Side-chain replacements in a nanobody against a Myxococcota response regulator

The site on this response regulator from Myxococcota posed a problem of mixed chemistry. Its helices and an adjoining loop presented methionine, leucine, isoleucine and proline side chains close to lysine, arginine and glutamate. A binder had to cover the nonpolar surface while leaving the charged groups with either water or a polar partner.

Target sequence: MRILVVEDQDSIRKMIEALVQARGYSVTAVANGAKAIDVATTDPPKLVLLDLMLPGQYDGFEVCRRLRADPTTRSIPVIIISALDDPDSRAKATDAGANAYYTKPFSPIALLKEIERQVGAG

Starting nanobody (VHH): QVQLVESGGGLVQPGGSLRLSCAASGFTFNDYVMNWYRQVPGQGLEWVTSILSTGLAEYADSVKGRFTVSRDNPKSTVSLQMNSLKPEDTGVYYCMAFNVRNIDDEHWGQGTQVTVSS

Predicted starting complex, target first:
């Protein structure tokens, strides 16, 4: 099972990769929103971990909205990981179609349990 | 048979340091993410830090820069170096072992008291 990790910070990306690979997932990691949309459409992952604050043309809210608009990627679970913890950011993520929201820094165990819940739900 | 035994707690003044240790037995230590949690009076259980078998670690914002977690895989121990301690760090600190291959497989220690007070 493949997880797409959309995160531009190396240390956070490496932590997530080590965690989910130890659980047995394969990982594709990208650092910007445009690449995330391209990868998800071309080779649909089982789940997307998505940072809201991304460099370039698309922030994480826009990435999530575009994944929901495309039939190829519409049903893929999206977990937001973000430094933003305000109610407006959480509401915008929900409106964009995100399945869950975790603030940085996050418990690795809590994140892995949410990944398992989303993948198991189907 | 599984045991996690915390030690190193005590009373320290604000700005002081303590080093907690957790000795593990009864399971394959390298298969587990090791964690520290704390129970602060009047609050729920709070995640403090996690360290993967590879040595990669993550910290809660409230302790980042002040606390350092480490593990000694051959000796099956995890340690927490706590510097620049504050009264709000007061609580019971628990060592916890989490098996990434079986998410229902958690083991908890009995806890060690840390008190930061003038």
């Amino acid at each position: 099972m493949r997880i797409l990790v959309v995160e531009d910070q190396d240390s956070i990306r490496k932590m997530i990769e080590a965690l989910v690979q130890a659980r047995g997932y394969s990982v594709t990691a990208v650092a910007n929103g445009a690449k995330a949309i391209d990868v998800a459409t071309t080779d649909p992952p089982k789940l997307v971990l998505l940072d809201l604050m991304l460099p370039g043309q698309y922030d994480g809210f826009e990435v999530c909205r575009r994944l929901r608009a495309d039939p190829t990627t519409r049903s893929i679970p999206v977990i937001i990981i973000s430094a933003l913890d305000d109610p407006d950011s959480r509401a915008k993520a929900t409106d964009a179609g995100a399945n869950a929201y975790y603030t940085k820094p996050f418990s690795p165990i809590a994140l892995l349990k949410e990944i398992e819940r989303q993948v198991g739900a189907g | 048979q599984v045991q996690l035994v915390e030690s190193g707690g005590g009373l320290v003044q604000p700005g002081g340091s303590l080093r907690l240790s957790c000795a593990a037995s009864g399971f394959t230590f390298n298969d587990y993410v090791m964690n520290w949690y704390r129970q602060v009076p009047g609050q729920g259980l709070e995640w403090v830090t996690s360290i993967l078998s590879t040595g990669l670690a993550e910290y809660a914002d409230s302790v980042k820069g002040r606390f350092t977690v480490s593990r000694d895989n051959p000796k099956s121990t995890v340690s927490l170096q706590m510097n620049s301690l504050k009264p709000e760090d007061t609580g019971v600190y628990y060592c916890m072992a989490f098996n990434v291959r079986n998410i229902d497989d958690e083991h908890w220690g009995q806890g060690t008291q840390v008190t930061v007070s003038s």

All structures and binding effects were computed, and none was measured experimentally. Residues are numbered sequentially along each chain, without an antibody numbering scheme.

In the starting model, the nanobody's framework residues W47 and D61, with S50 and E58 of CDR2, covered the target stretch from P105 to P108. CDR2 also placed L52 and L56 against the target helix bearing M15, A18 and L19. CDR3 reached target A22 and R23 and the helix face running from I109 to E116.

The first mutant, Y59I in CDR2, was predicted to be neutral. Tyrosine had only grazed target P105, and isoleucine did the same, which suggested that the aromatic ring contributed little. Binder V100 lost its contact with target L112 at no evident cost. The starting design was kept.

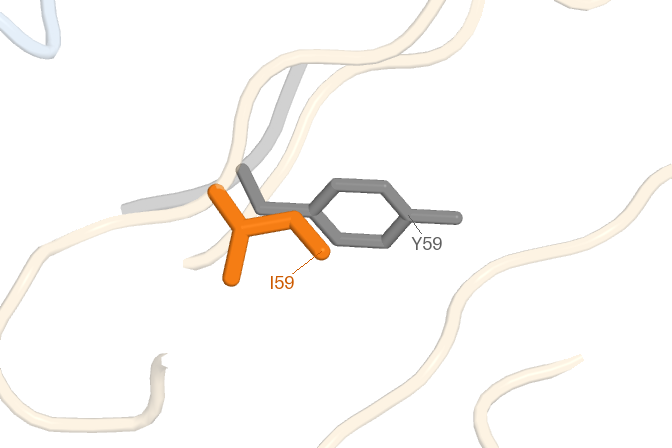
Y59I, with the old side chain in gray and the new in orange; target residues, blue in close-ups, are too distant to be drawn here. Here and below, any dashes link polar atoms that lie close in one sampled model; the text counts only contacts that most of the models share.

L56P, also in CDR2, was predicted to impair binding severely. Leucine had rested against target M15, whereas the mutant could not be placed reliably on the target. Proline has less reach and restricts the backbone, and either property could have disturbed the fit.

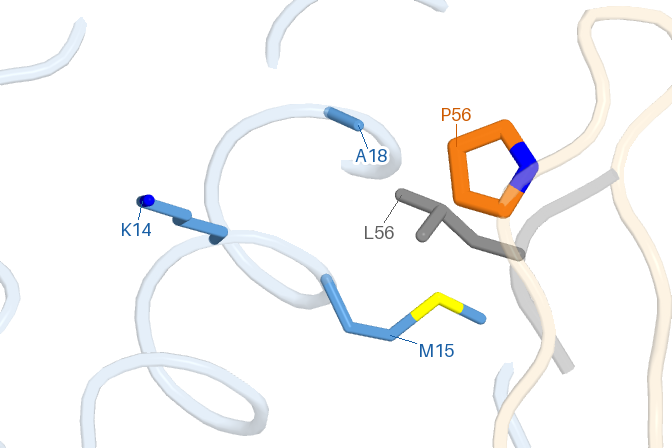
L56P with target K14, M15 and A18.

With L52K in CDR2, the modelled interaction became much weaker. Leucine had covered target M15, A18 and L19, and no dependable binding arrangement emerged with lysine. A likely reason was the cost of drawing a charge out of water onto a nonpolar patch.

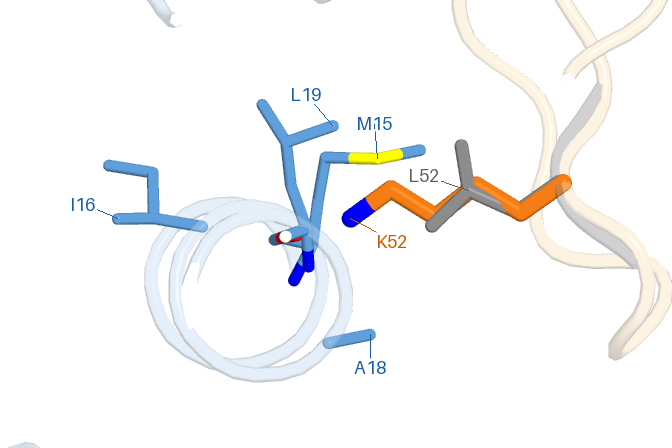
L52K laid onto the earlier design's pose, with target M15, I16, A18 and L19.

The CDR2 replacement S50W had a strongly negative predicted effect. The small serine had sat against target P108, and with tryptophan the nanobody's position became uncertain. Although an indole can stack well on proline, there was probably no room for one here.

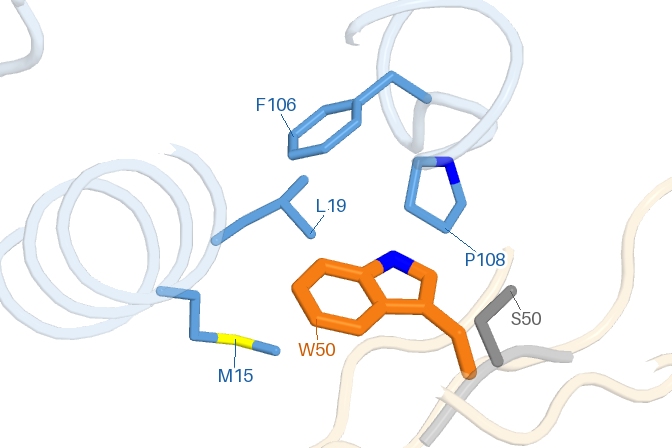
S50W with target M15, L19, F106 and P108.

In CDR3, V100P was predicted to improve binding. Valine had touched target A22 and L112. Proline kept the A22 contact, gave up L112 and gained a backbone hydrogen bond to target R23. Its ring may have held the loop in a shape suited to that bond. This mutant became the best design so far.

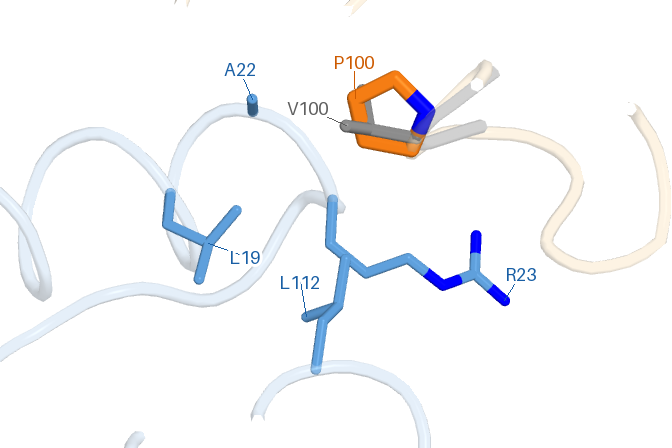
V100P with target L19, A22, R23 and L112.

Added to that design, I103L in CDR3 left the modelled interaction about as strong as before. Isoleucine had contacted target E116, while leucine also reached R23 and K113, and binder R101 settled against target R23. Contact with these flexible, charged side chains may have been worth little. The replacement was not carried forward.

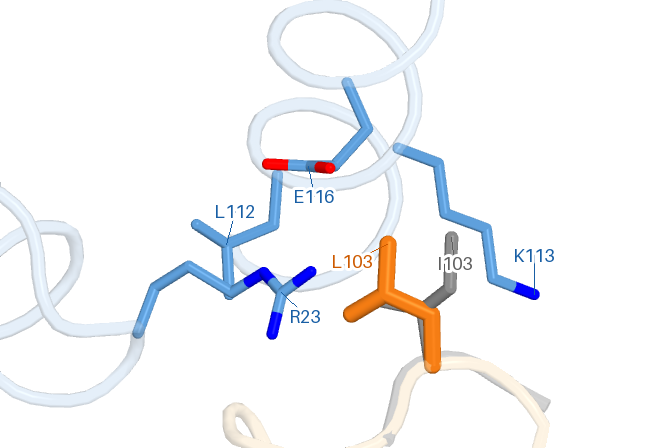
I103L with target R23, L112, K113 and E116.

The CDR3 mutant P100Q+N102E+I103K was predicted to be highly deleterious. Binder P100 had engaged target A22 and R23, binder I103 had met target E116, and binder N102 had lacked a steady partner. Lysine might in principle have paired with E116, but the mutant gave no trustworthy complex, and the loss could not be assigned to any one replacement.

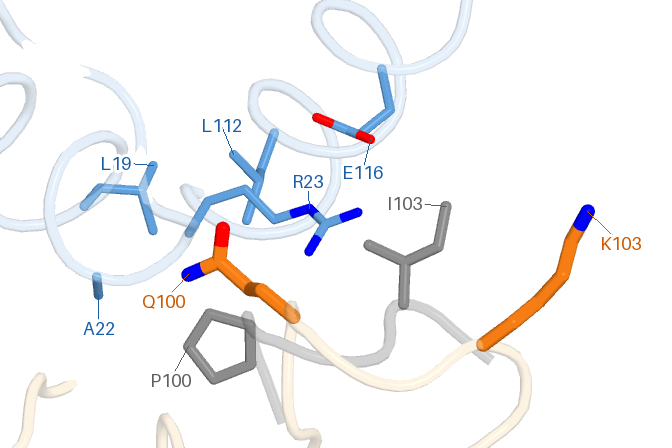
P100Q and I103K laid onto the earlier design's pose, with target L19, A22, R23, L112 and E116.

L52A in CDR2 greatly weakened the modelled interaction. In the best design so far, leucine lay against target A18 and L19, and with alanine no clear binding mode remained. Taken with the lysine result, this suggested that the position needed nonpolar bulk, since merely avoiding a charge was not enough.

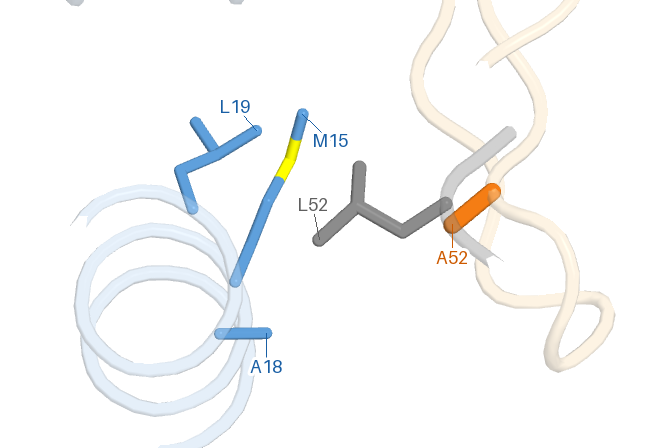
L52A with target M15, A18 and L19.

The predicted effect of E106S in CDR3 was negative. Glutamate had formed a salt bridge with target K113, whereas the short, uncharged serine made no lasting contact with the target. Loss of the charge pair was the simplest explanation.

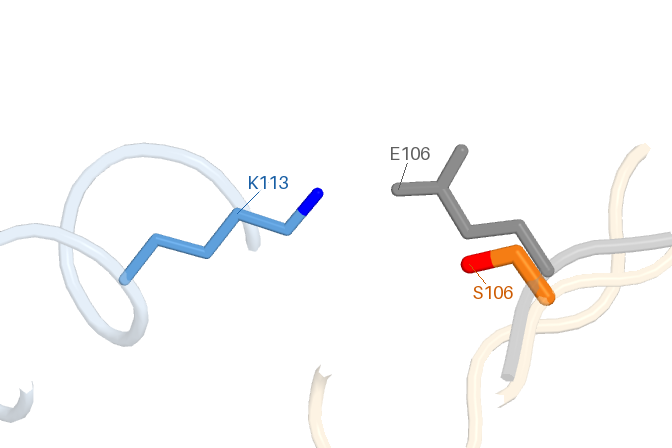
E106S with target K113.

At the neighbouring CDR3 position, D105E was predicted to be beneficial. Neither aspartate nor the longer glutamate contacted the target consistently. Binder L52 gained a contact with target P108 elsewhere in the interface, but the contacts offered no direct explanation for the improvement. The best design so far now carried V100P+D105E.

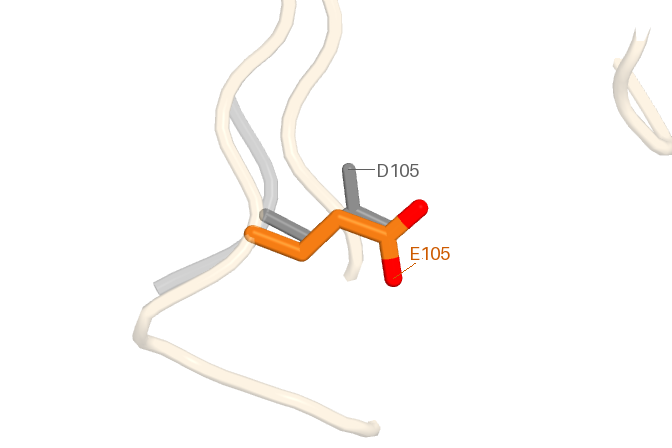
D105E, with no target residue near enough to be drawn.

N35Y+Y59W+F98W, with one replacement in each CDR, was predicted to impair binding greatly. Binder N35 and F98 had both contacted target I109, with F98 also reaching target L112, while binder Y59 only brushed target P105. The mutant had no well-defined placement. Two enlarged side chains may have crowded I109, although none of the three replacements was tested alone.

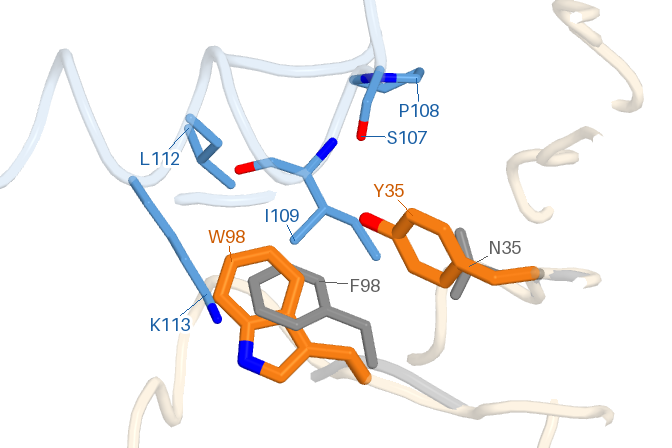
F98W and N35Y laid onto the earlier design's pose, with target S107, P108, I109, L112 and K113.

The modelled interaction also became far weaker with Y59L+P100D+R101V, spanning CDR2 and CDR3. Binder Y59 had been peripheral, but P100 had touched target A22, and both P100 and R101 had made backbone hydrogen bonds to target R23, against which R101 also rested. No reliable complex was obtained. A change in CDR3 shape was a plausible cause, though the individual effects remained unresolved.

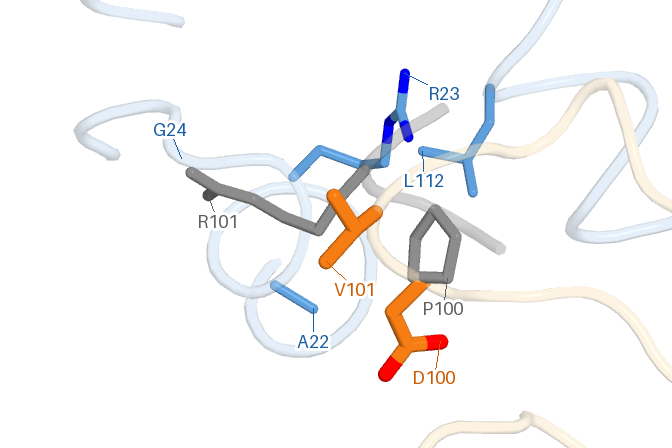
P100D and R101V with target A22, R23, G24 and L112.

For L52F+F98V+N102W, again in CDR2 and CDR3, the predicted effect was strongly negative. Binder F52 kept target A18 and L19 and exchanged P108 for M15. Binder V98 kept target I109 but lost L112, and W102, like the asparagine before it, only skimmed target R23. Elsewhere, binder I103 gained target K113, while binder N35 lost target I109 and binder E58 lost target P105 and P108. Such scattered changes suggested that the combination had shifted the nanobody on the site.

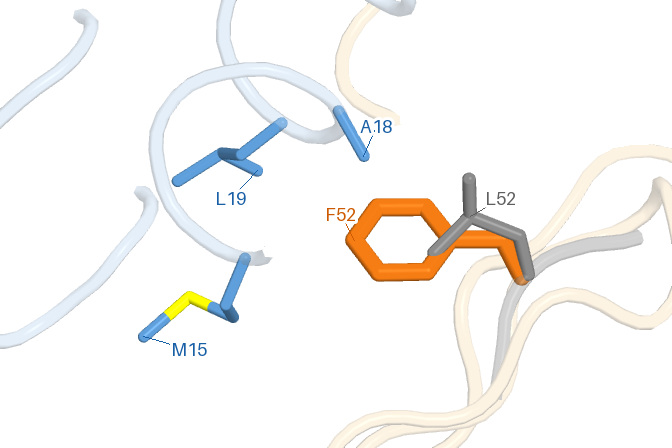
L52F, with the old binder laid onto the new pose, beside target M15, A18 and L19.

F98Y alone, in CDR3, was predicted to be strongly deleterious. Phenylalanine had lain against target I109 and L112, whereas tyrosine contacted I109 and K113. Binder N35 also lost target I109, and binder I103 gained target K113. The added hydroxyl was probably hard to accommodate among aliphatic side chains and displaced the ring from L112.

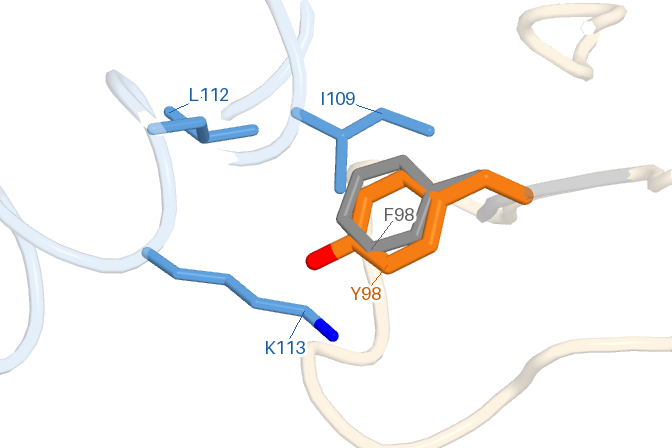
F98Y with target I109, L112 and K113.

E58Y+P100L+E106F, in CDR2 and CDR3, made the modelled interaction much weaker. The replaced residues had supplied, respectively, contacts with target P105 and P108, the hold on target A22 and R23, and the salt bridge to target K113. The mutant's placement was too uncertain to assign new contacts. It removed a proline and a glutamate that single replacements had favored, so it said little about tyrosine at binder position 58.

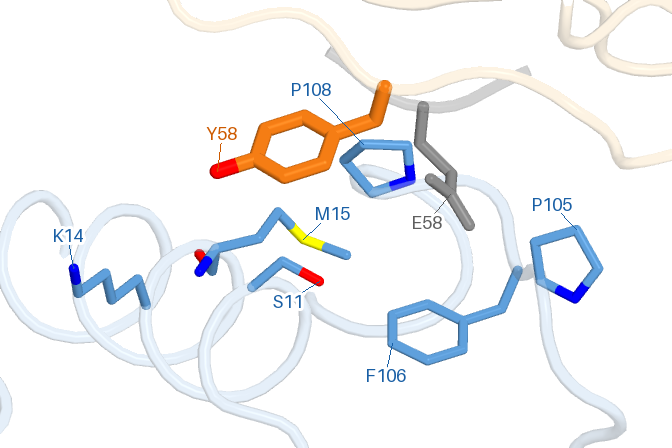
E58Y with target S11, K14, M15, P105, F106 and P108.

L56F in CDR2 was predicted to be neutral. Phenylalanine preserved leucine's contact with target M15 and extended to K14 and A18. There appeared to be room for a ring along this helix, but the wider coverage brought no clear gain, and the best design so far kept its leucine.

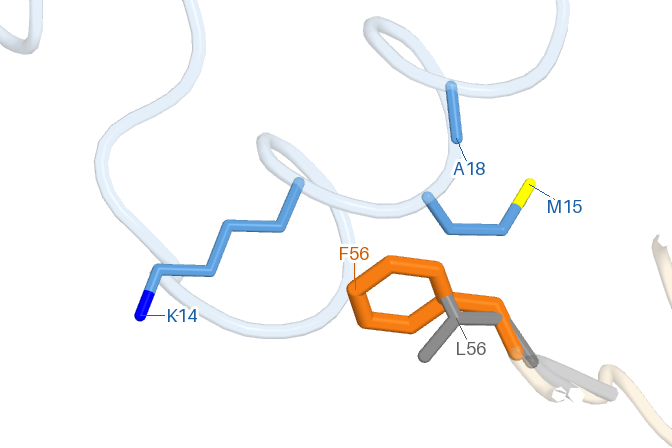
L56F with target K14, M15 and A18.

At the same position, L56V had a large negative predicted effect. Valine still touched target M15, as leucine had, so the contacts alone did not explain the result. With phenylalanine tolerated and both valine and proline disfavored, the position seemed to need a side chain long enough to cover the methionine well.

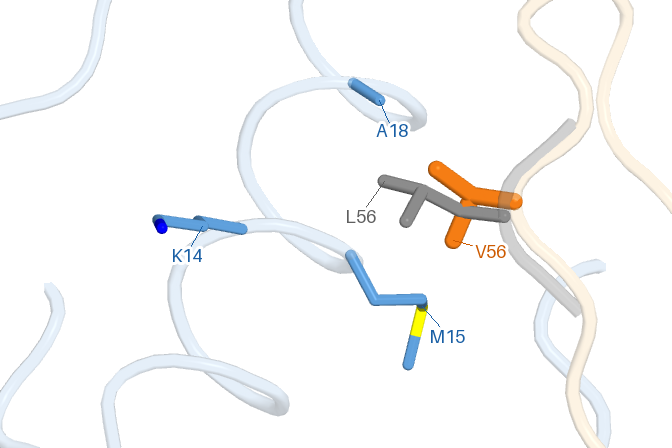
L56V with target K14, M15 and A18.

The mutant L56F+E58L+I103L, in CDR2 and CDR3, was predicted to improve binding. Binder F56 again added target K14 and A18 to the M15 contact. Where binder E58 had met target P105 and P108, leucine lay against M15, F106 and P108. Binder L103 exchanged target E116 for R23, L112 and K113. Binder W47, F98 and E106 gained target P105, P108 and I109, respectively, while binder N35 lost target I109 and binder L52 lost target A18.

Replacing a carboxylate with leucine plausibly suited the nonpolar surface between target M15 and P108. However, E58L was never tested alone, and its companions, each neutral singly, may have contributed in combination. All three were carried into the best design so far.

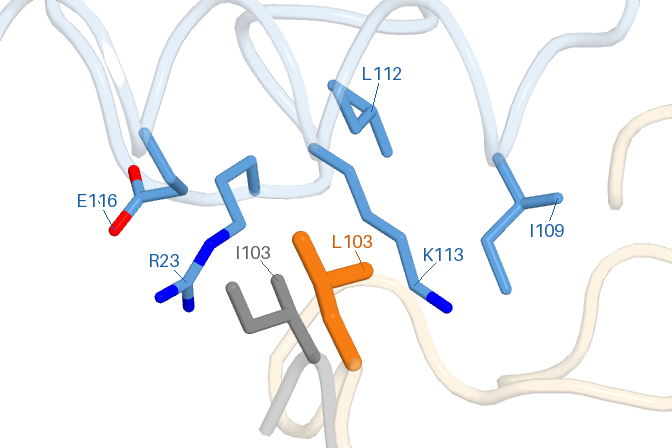
I103L with target R23, I109, L112, K113 and E116.

On this new background, F98Y was again predicted to impair binding severely. Phenylalanine had contacted target P108, I109 and L112. Tyrosine retained only I109 and formed a hydrogen bond to its backbone, while binder L52 lost target P108. The new bond apparently did not compensate for the lost nonpolar packing, and phenylalanine was kept.

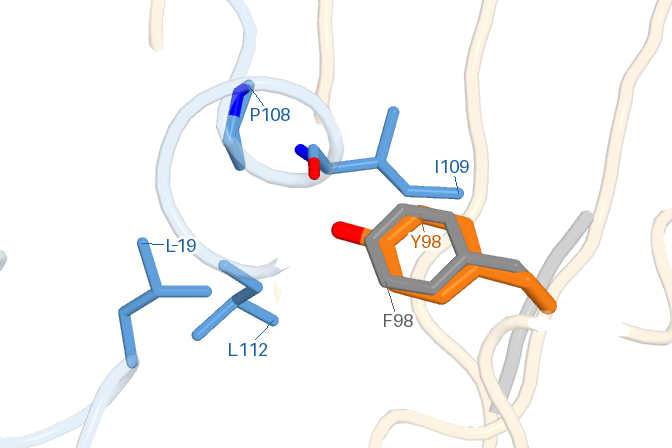
F98Y with target L19, P108, I109 and L112.

The best design overall was L56F+E58L+V100P+I103L+D105E. It was predicted to bind much better than the starting nanobody, and its interface was modelled with confidence.

Final sequence: QVQLVESGGGLVQPGGSLRLSCAASGFTFNDYVMNWYRQVPGQGLEWVTSILSTGFALYADSVKGRFTVSRDNPKSTVSLQMNSLKPEDTGVYYCMAFNPRNLDEEHWGQGTQVTVSS

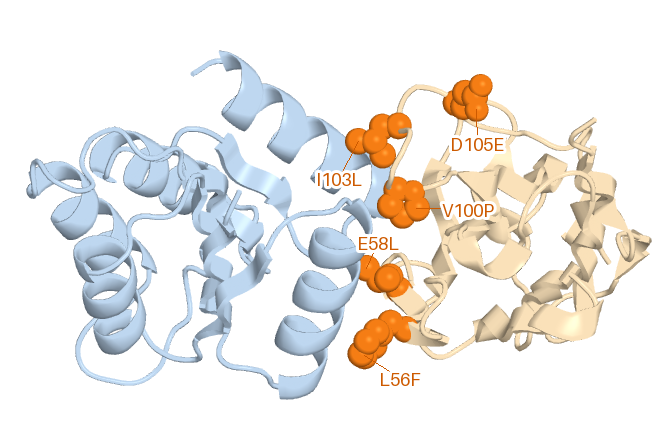
The whole final complex, with the target in pale blue, the binder in pale orange and side chains that differ from the start as orange spheres.

The predictions favored a binder with closely fitted nonpolar side chains over target M15, L19, P108, I109 and L112. In CDR2, this meant leucine at 52, leucine or phenylalanine at 56, and the small serine at 50, with leucine at 58 favored in the company of F56 and L103. In CDR3, phenylalanine at 98 was preferred to tyrosine on both backgrounds. Binder W47 covered target P105 to P108, and binder M96 touched target I109, but neither was varied.

Around that nonpolar core, the predictions favored proline at binder position 100, with backbone hydrogen bonds from it and R101 to target R23, and glutamate at binder position 106 to pair with target K113. Glutamate was also preferred at binder position 105, for no clear structural reason. In the binder, the predictions argued against lysine or alanine at 52, short side chains at 56, tryptophan at 50, a hydroxyl on the ring at 98 and loss of the charge at 106.